Reading the interface of a minibinder for Armadillo repeat-containing protein 7

The target is Armadillo repeat-containing protein 7 from Oomycota, or possibly one domain of it. The site is a mostly helical surface that mixes aromatic, aliphatic and polar side chains, and the binder is a 69-residue miniprotein.

Target sequence: MLSSRERLQERQGQTAAPRHEHLQQLVDEFQRSPDILRKEEVVANLANFAYDPINYASLCRLRIMDLFLDILDADQEDKSSATSHKEEEAKQQGYPATTAPPRAPRKRQLVEFALGGICNCVPDPALQQQFIDGEGVDIIAPYVLHTLEQPTASELNVAVSALTIAYFLLDSSAFADITSQRFMTHMQTLQRYSIAQVANTAAAFLSRYQELLNTA

Starting binder sequence: MKRTLNVYLGNNGISRPFSVTVDGDDDDELERQGVEKAAKVFDFDLDDVDVTQVVDADDPESGRRFYSR

Backbone model:
Amino acid sequence: MLSSRERLQERQGQTAAPRHEHLQQLVDEFQRSPDILRKEEVVANLANFAYDPINYASLCRLRIMDLFLDILDADQEDKSSATSHKEEEAKQQGYPATTAPPRAPRKRQLVEFALGGICNCVPDPALQQQFIDGEGVDIIAPYVLHTLEQPTASELNVAVSALTIAYFLLDSSAFADITSQRFMTHMQTLQRYSIAQVANTAAAFLSRYQELLNTA
Amino acid sequence: MKRTLNVYLGNNGISRPFSVTVDGDDDDELERQGVEKAAKVFDFDLDDVDVTQVVDADDPESGRRFYSR
Repeated sequence: MLSSRERLQERQGQTAAPRHEHLQQLVDEFQRSPDILRKEEVVANLANFAYDPINYASLCRLRIMDLFLDILDADQEDKSSATSHKEEEAKQQGYPATTAPPRAPRKRQLVEFALGGICNCVPDPALQQQFIDGEGVDIIAPYVLHTLEQPTASELNVAVSALTIAYFLLDSSAFADITSQRFMTHMQTLQRYSIAQVANTAAAFLSRYQELLNTA
Repeated sequence: MKRTLNVYLGNNGISRPFSVTVDGDDDDELERQGVEKAAKVFDFDLDDVDVTQVVDADDPESGRRFYSR
């Protein structure tokens, strides 16, 4: 049964101000907390509020898409910087590889929750536009194009969320960016992947792409 | 009449949306078609899936959605 506009407006009128204030408090807590475990809890909560479209107006005003994209961008900078810095220092300064510091745990859950949050938001046109304006295609590209070899459950969730985001972008101003040669070749490979969630999402992407070309 | 639905399906506390094209005038039938198509994509067993939201993506006023259950 479709929710009527009147019913949605009634829900918003009853709880809209307290809900917006609660979401603002979560955003503020994420920004100020030094504790990675608390950050993960907060991001998971923010991503869960994107299940219900009643929250999209508040999430849009709070610029939640920027928060999620910043998490992904920071993760890519950490991976790129750590890899390059570690290799360069080992060669130039003679540091033994065994003295490299261990990587911080649980950052992978931040990425999973951020991609899940983006994925829940991109069906909304206003939040989708915030993603595109924030260079979201470039930011998610490494997660879309990642090669899956015996993925953990978290790695699988990251991959399927990234593929789902790409699927929704086919109907957006980012069409050309998300249908480049490298993306299309990768989707064609993934449609034969052994895990059904991955293969079916890639196949749906390719099928939607063809539909859009045929209706041009 | 063809409609585009955004279907949010959950399993084990993870929800994921998918956009499906359905055809009909009965909201309950449209919801059934949408859920079945989205569950097939995510390889969810219909007996184990949680439907959290079904939203009519073609409604220009964007406030409409299908209730789960």

Every structure and outcome described here comes from computation, and none has been measured. Each mutant is made from the running best, initially the starting binder, and compared with it. Edits are always to the binder.

What happens with F42->L/Q53->I? Binder F42, in helix 1, grazes target V160, T164, Q197 and T201, while Q53, in strand 3, rests on target P53.

Prediction: The mutant ranks about the same and is not kept. L42 grazes only target Q197, I53 lies against target Y51, D52 and P53, and binder R16 gains a hydrogen bond to target S161. Both replacements seem tolerated, although their effects could be cancelling.

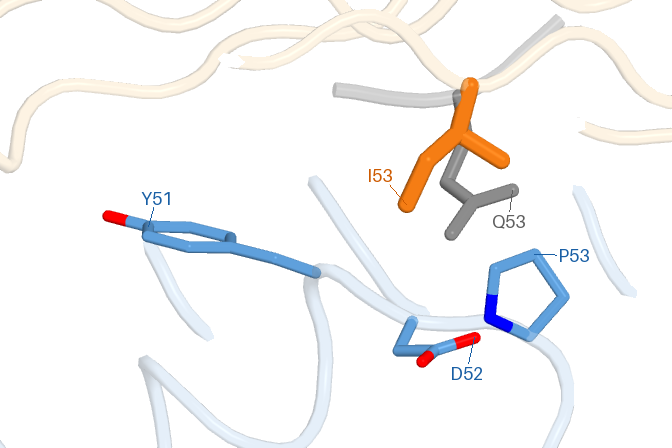
Q53->I beside target Y51, D52 and P53, with the old side chain gray, the new one orange and target residues blue. Here and below, any dashes link polar atoms that lie close in one sampled model; some don't hold up in repeat predictions, and the text doesn't count them.

How does F18->L/D28->W fare? Binder F18, in strand 2, sits against target Y167 and A204, and D28, in helix 1, just reaches target M1.

Prediction: The pair is strongly disfavored by the calculation, and no reliable binding pose emerges. Losing an aromatic contact could be responsible, as could swapping a small acid for a bulky ring. This mutant cannot separate the two.

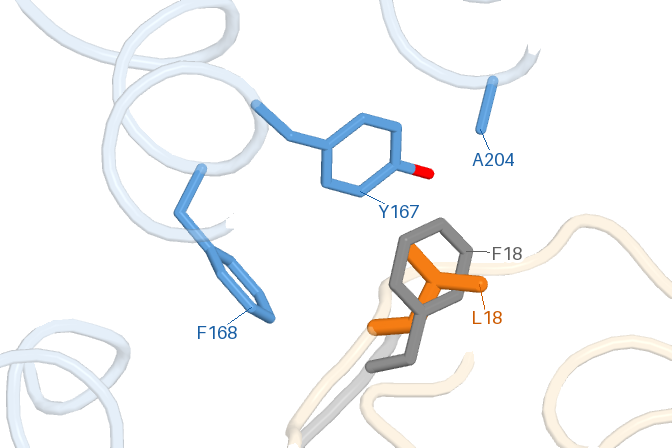
F18->L with target Y167, F168 and A204.

What does F42->T do, given that this helix 1 phenylalanine lightly contacts target V160, T164, Q197 and T201?

Prediction: It ranks far worse, and the binder cannot be placed with confidence. Leucine was tolerated here alongside another edit, so the position probably needs hydrophobic bulk more than a ring. Threonine is smaller, more polar and less suited to a helix.

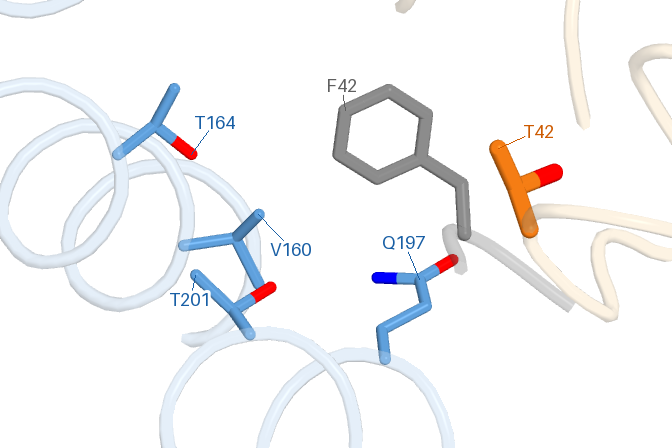
F42->T with target V160, T164, Q197 and T201.

And V41->Q, next door in helix 1? The valine leans on target N200 and also hydrogen-bonds to it through the binder backbone.

Prediction: This edit is computed to be highly unfavorable, leaving no dependable pose. Glutamine has the same backbone groups, so the likely trouble is that its long polar side chain cannot reproduce the compact packing of valine.

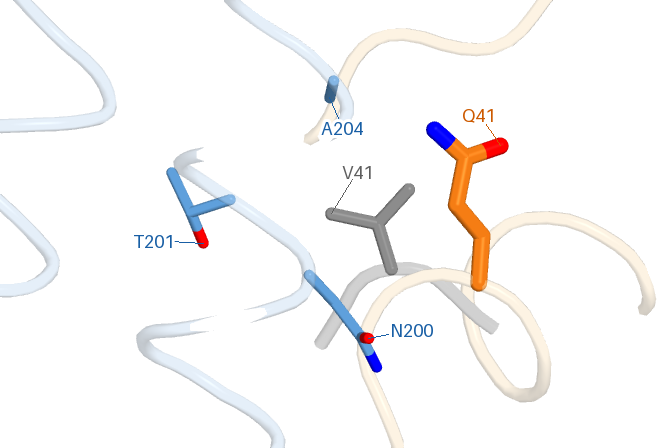
V41->Q with target N200, T201 and A204.

What follows from F44->Y, at a binder loop position with no consistent target contact?

Prediction: The mutant ranks better and becomes the running best. Y44 brushes target Q197 and the pose shifts, with binder R16 gaining a hydrogen bond to target S161 and binder D27 leaving target L2. The added hydroxyl may suit this polar edge, or the benefit may come from the repositioning.

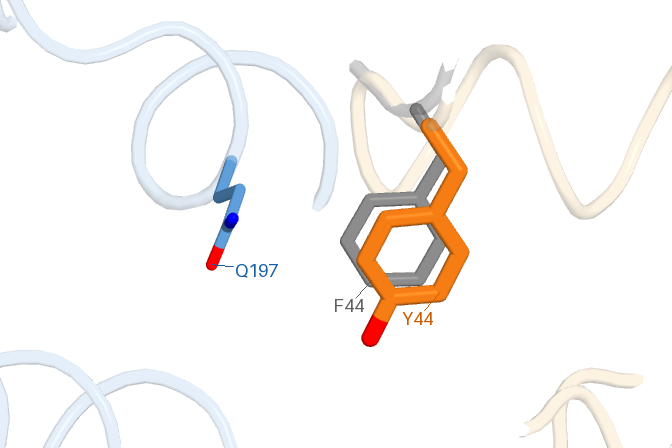
F44->Y with target Q197.

How does R64->K/R65->K compare? Of these binder loop arginines, R64 has no regular partner on the target and R65 skims target D52.

Prediction: The ranking is essentially unchanged, so the arginines stay. K64 grazes target S4, K65 grazes target M1, and binder Y67 settles against target S3. Lysine preserves the positive charge, and nothing here appears to require arginine in particular.

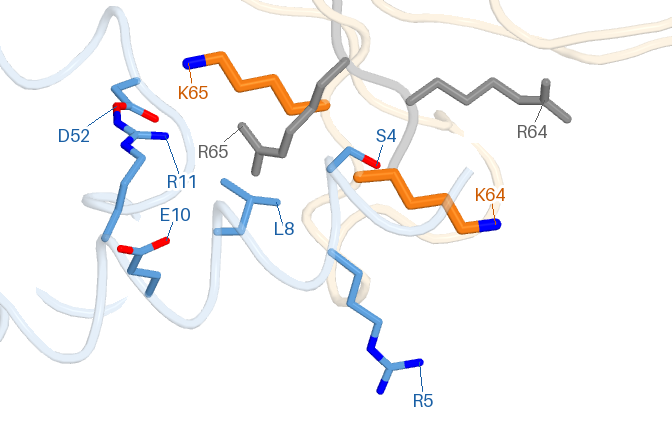
R64->K/R65->K with target S4, R5, L8, E10, R11 and D52.

What about F18->L by itself? In the running best, this strand 2 ring still lies against target Y167 and A204.

Prediction: It ranks far worse. The pose moves, and L18 keeps its contact with target Y167 but loses A204. The broad phenyl ring probably spans this patch in a way leucine cannot. This edit may therefore have been enough to explain the earlier pair, though the effect of D28->W remains unknown.

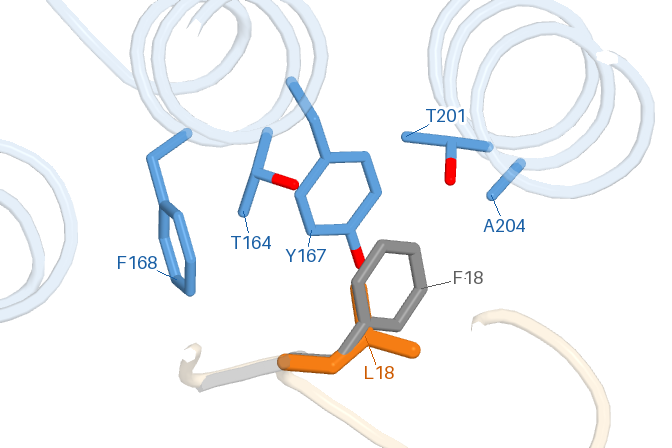
F18->L with target T164, Y167, F168, T201 and A204.

What comes of V41->G, at the helix 1 valine that both touches target N200 and makes a backbone hydrogen bond to it?

Prediction: Glycine is heavily disfavored by the calculation, which finds no trustworthy pose. It removes the side chain and tends to loosen helices. Together with the glutamine result, this suggests that a compact hydrophobic residue holds the backbone in place against target N200.

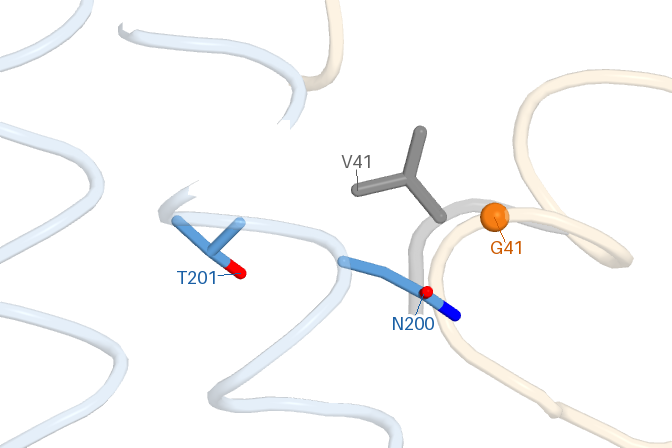
V41->G with target N200 and T201.

Where does S15->I/T52->K rank? Binder S15, in strand 2, and T52, in strand 3, both contact target Y51, and the S15 backbone hydrogen-bonds to target N120.

Prediction: The pair is computed to be favorable, and both edits join the running best. In a shifted pose, I15 and K52 both rest on target Y51, and binder V55 meets target P53. Isoleucine and the long stem of lysine could each offer the ring more nonpolar surface, but neither edit can be credited alone.

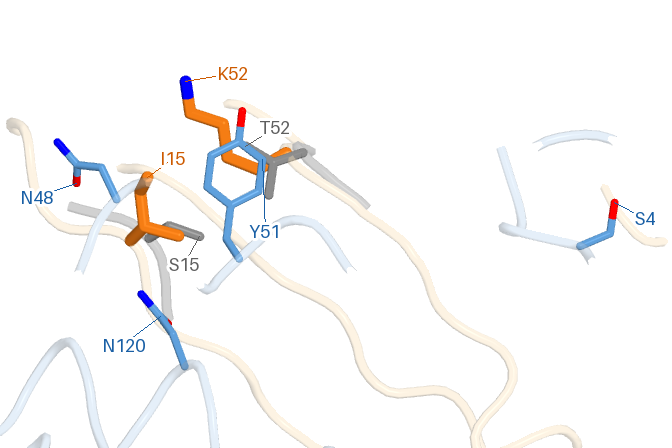
S15->I/T52->K with target S4, N48, Y51 and N120.

What is the effect of Y8->W in strand 1? The binder tyrosine lies against target Y51 and N120, with hydrogen bonds to target Y56 and the N120 backbone.

Prediction: The mutant ranks about level, and tyrosine is retained. W8 contacts target Y51 and P123 and keeps the bond to the N120 backbone, though not the one to Y56. Binder R16 gains a hydrogen bond to target N157. Another aromatic hydrogen-bond donor can apparently do much the same job.

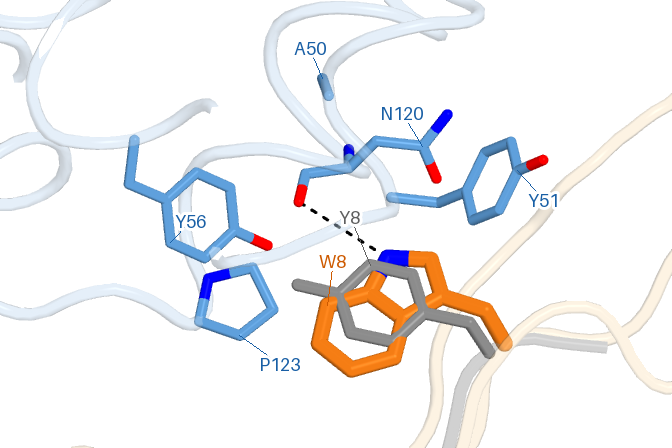
Y8->W with target A50, Y51, Y56, N120 and P123.

How about D56->F, at a strand 3 aspartate that makes no lasting contact with the target?

Prediction: The edit is computed to be roughly neutral and is left behind. F56 finds no steady partner either. The pose shifts, binder Y8 loses its bond to the target N120 backbone, and binder V55 leaves target P53. The contacts do not explain why these losses cost so little.

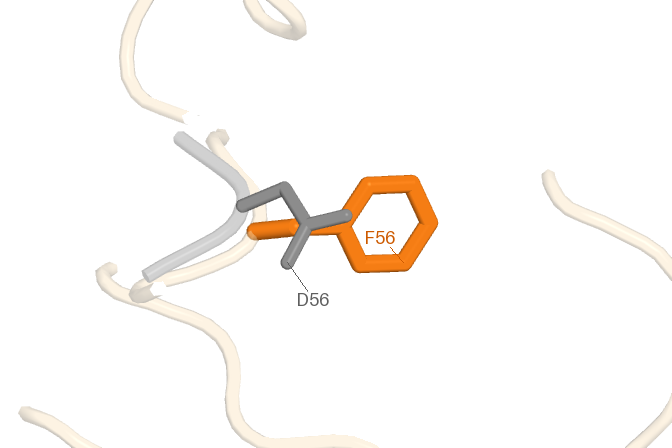
D56->F, with no target residue close enough to draw.

What happens with F66->Y? In the running best, this binder loop residue has no persistent contact with the target.

Prediction: The rank hardly moves, and the edit is not adopted. Y66 does lie against target L8, Q9 and Q12, with a backbone hydrogen bond to Q12, and binder R16 gains a hydrogen bond to target N157. Extra contacts near the target's N-terminus seem to add little to predicted binding.

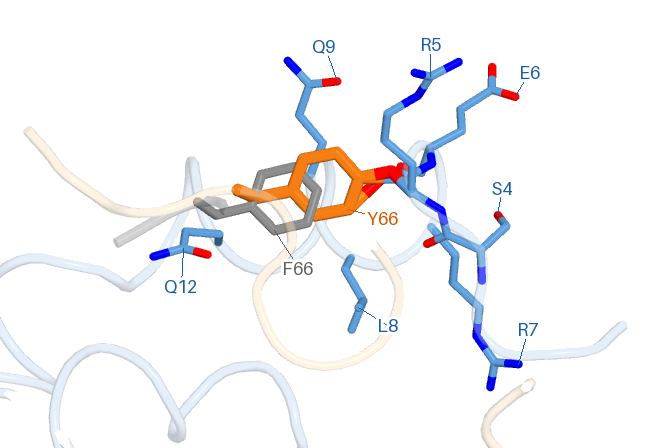
F66->Y with nearby target residues including L8, Q9 and Q12.

And F66->S, which puts a small polar side chain at that same unengaged loop position?

Prediction: This too ranks about the same, so F66 stays. S66 makes no steady target contact, while binder Y8 picks up target P123. With phenylalanine, tyrosine and serine all comparable, the position appears permissive.

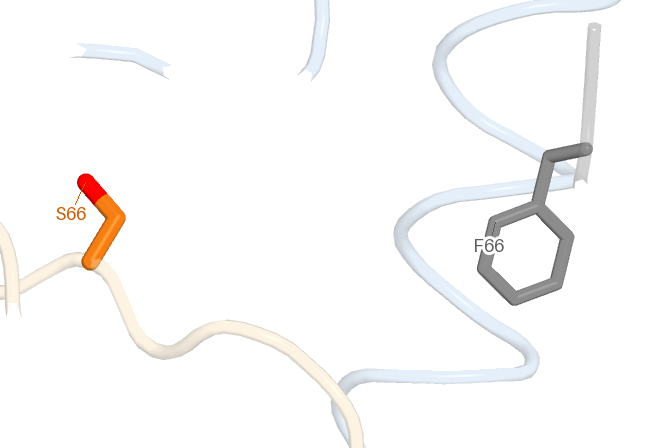
F66->S, with the old binder laid onto the new pose and no target residue close enough to draw.

What does R16->T do in strand 2? The binder arginine stretches over target V160 and T164 and hydrogen-bonds to target S161 and the N157 backbone.

Prediction: The edit is computed to be very unfavorable. T16 makes only glancing contact with target C119, N120 and T164. Arginine combines a long nonpolar stem with a hydrogen-bonding tip, and threonine is probably too short to replace either.

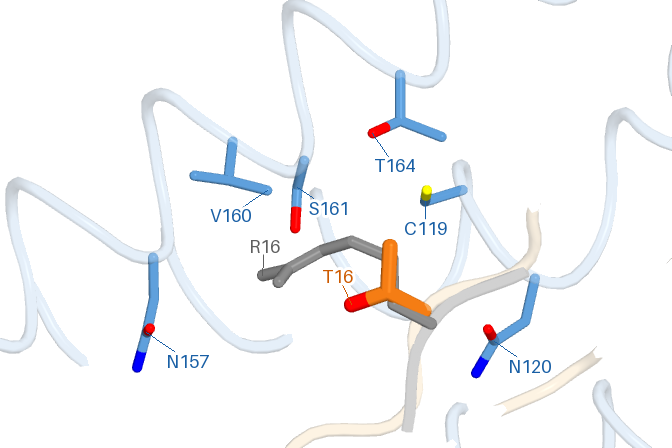
R16->T with target C119, N120, N157, V160, S161 and T164.

How does A38->V fare, at a helix 1 alanine with no consistent target contact?

Prediction: Valine is favored by the calculation and enters the running best. It has no steady target contact either, but the pose shifts. Binder Y8 gains target P123 and binder F18 gains target T164 and T201, while binder V55 loses target P53. The effect is presumably indirect, perhaps through altered packing within the binder.

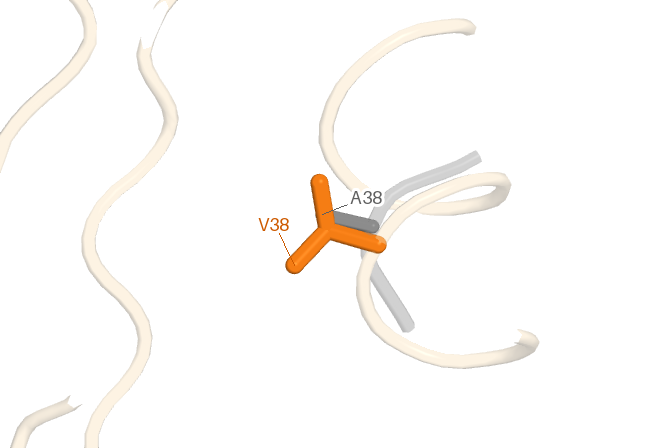
A38->V, with no target residue close enough to draw.

What results from Y8->V/Y44->H? Binder Y8, in strand 1, now touches target Y51, N120 and P123 and hydrogen-bonds to target Y56 and the N120 backbone. Binder Y44, in a loop, brushes target Q197.

Prediction: The mutant ranks far worse. Neither new residue holds a target contact and the pose shifts, with binder S19 leaving target F168 and binder F42 losing a backbone hydrogen bond to target Q197. Removing the well-connected Y8 ring is a plausible cause, but the histidine may contribute.

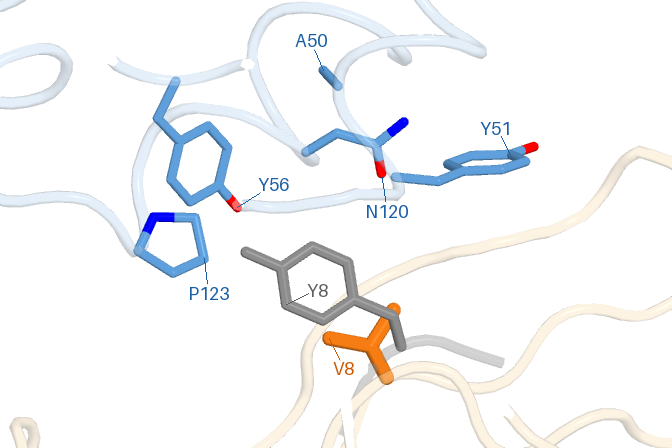
Y8->V with target A50, Y51, Y56, N120 and P123.

What about N6->H, where the strand 1 asparagine only just reaches target P123 and F168?

Prediction: Histidine is strongly disfavored by the calculation, and no pose can be assigned with confidence. The light original contacts do not explain so large an effect. The ring might crowd the interface or disturb the binder's sheet.

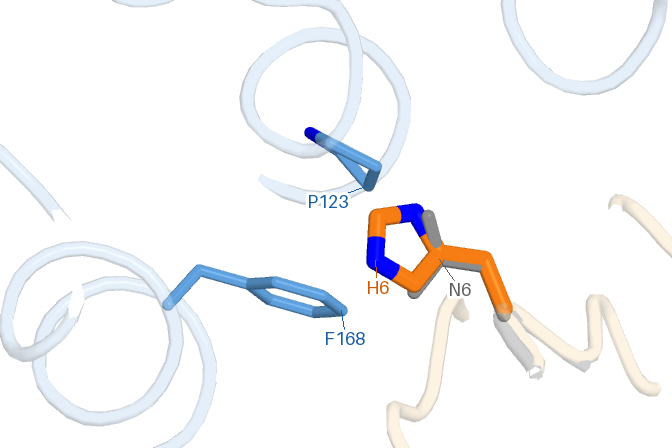
N6->H, with the mutant laid onto the earlier design's pose beside target P123 and F168.

How does P17->K compare? This strand 2 proline nestles among target C119, N120, P123 and F168.

Prediction: It ranks far worse and yields no reliable pose. The compact proline ring probably fits this largely nonpolar patch, where a long charged side chain would be hard to accommodate. Proline may also set the local shape of the strand.

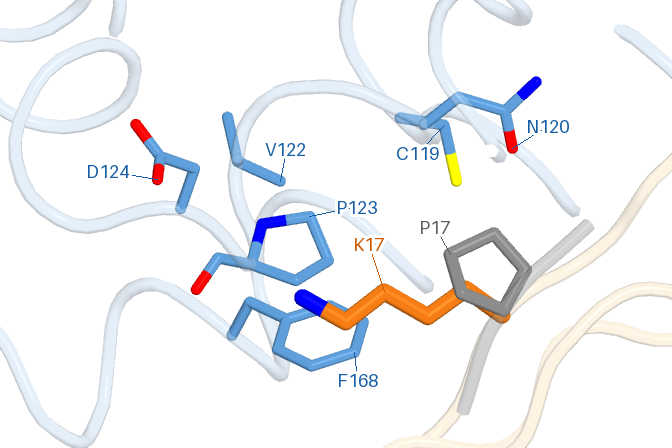
P17->K, with the mutant laid onto the earlier design's pose beside target residues including C119, N120, P123 and F168.

The best design overall carries S15->I/A38->V/F44->Y/T52->K. It ranks far better than the start, and its interface is predicted with confidence.

Final binder sequence: MKRTLNVYLGNNGIIRPFSVTVDGDDDDELERQGVEKVAKVFDYDLDDVDVKQVVDADDPESGRRFYSR

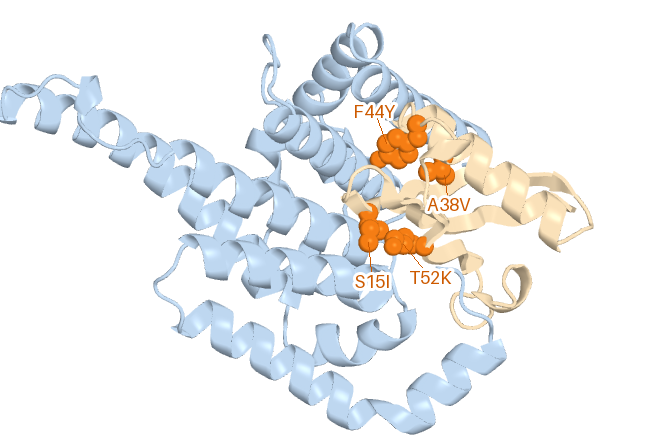
The whole final complex, with the target pale blue, the binder pale orange and side chains that differ from the start as orange spheres.

Against this target, the predictions favor an interface centered on binder strand 2. Position 16 suits a long hydrogen-bond donor, with arginine crossing target V160 and T164 to reach N157 and S161. Position 17 suits a compact proline against target C119, N120, P123 and F168, and position 18 a phenyl ring across target T164, Y167, T201 and A204. On either side, the backbones of binder I15 and S19 hydrogen-bond to target N120 and Y167 respectively.

Around that strand, the predictions favor an aromatic donor, tyrosine or tryptophan, at binder position 8, and the combination of I15 and K52 against target Y51. Helix 1 does best with hydrophobic residues: valine at 38, valine at 41 beside target N200, and phenylalanine or perhaps leucine at 42. Tyrosine is preferred to phenylalanine at loop position 44. Binder positions 56 and 64 to 66 accept the replacements tried, with no clear gain.

The edits to avoid, by these predictions, are those that shorten binder R16, put lysine at 17, trade the F18 ring for leucine, or place glycine or glutamine at 41, threonine at 42 or histidine at 6. Removing the ring at position 8 is probably costly too. Positions 6, 38 and 42 also show that a residue with little or no target contact can matter to the computed result.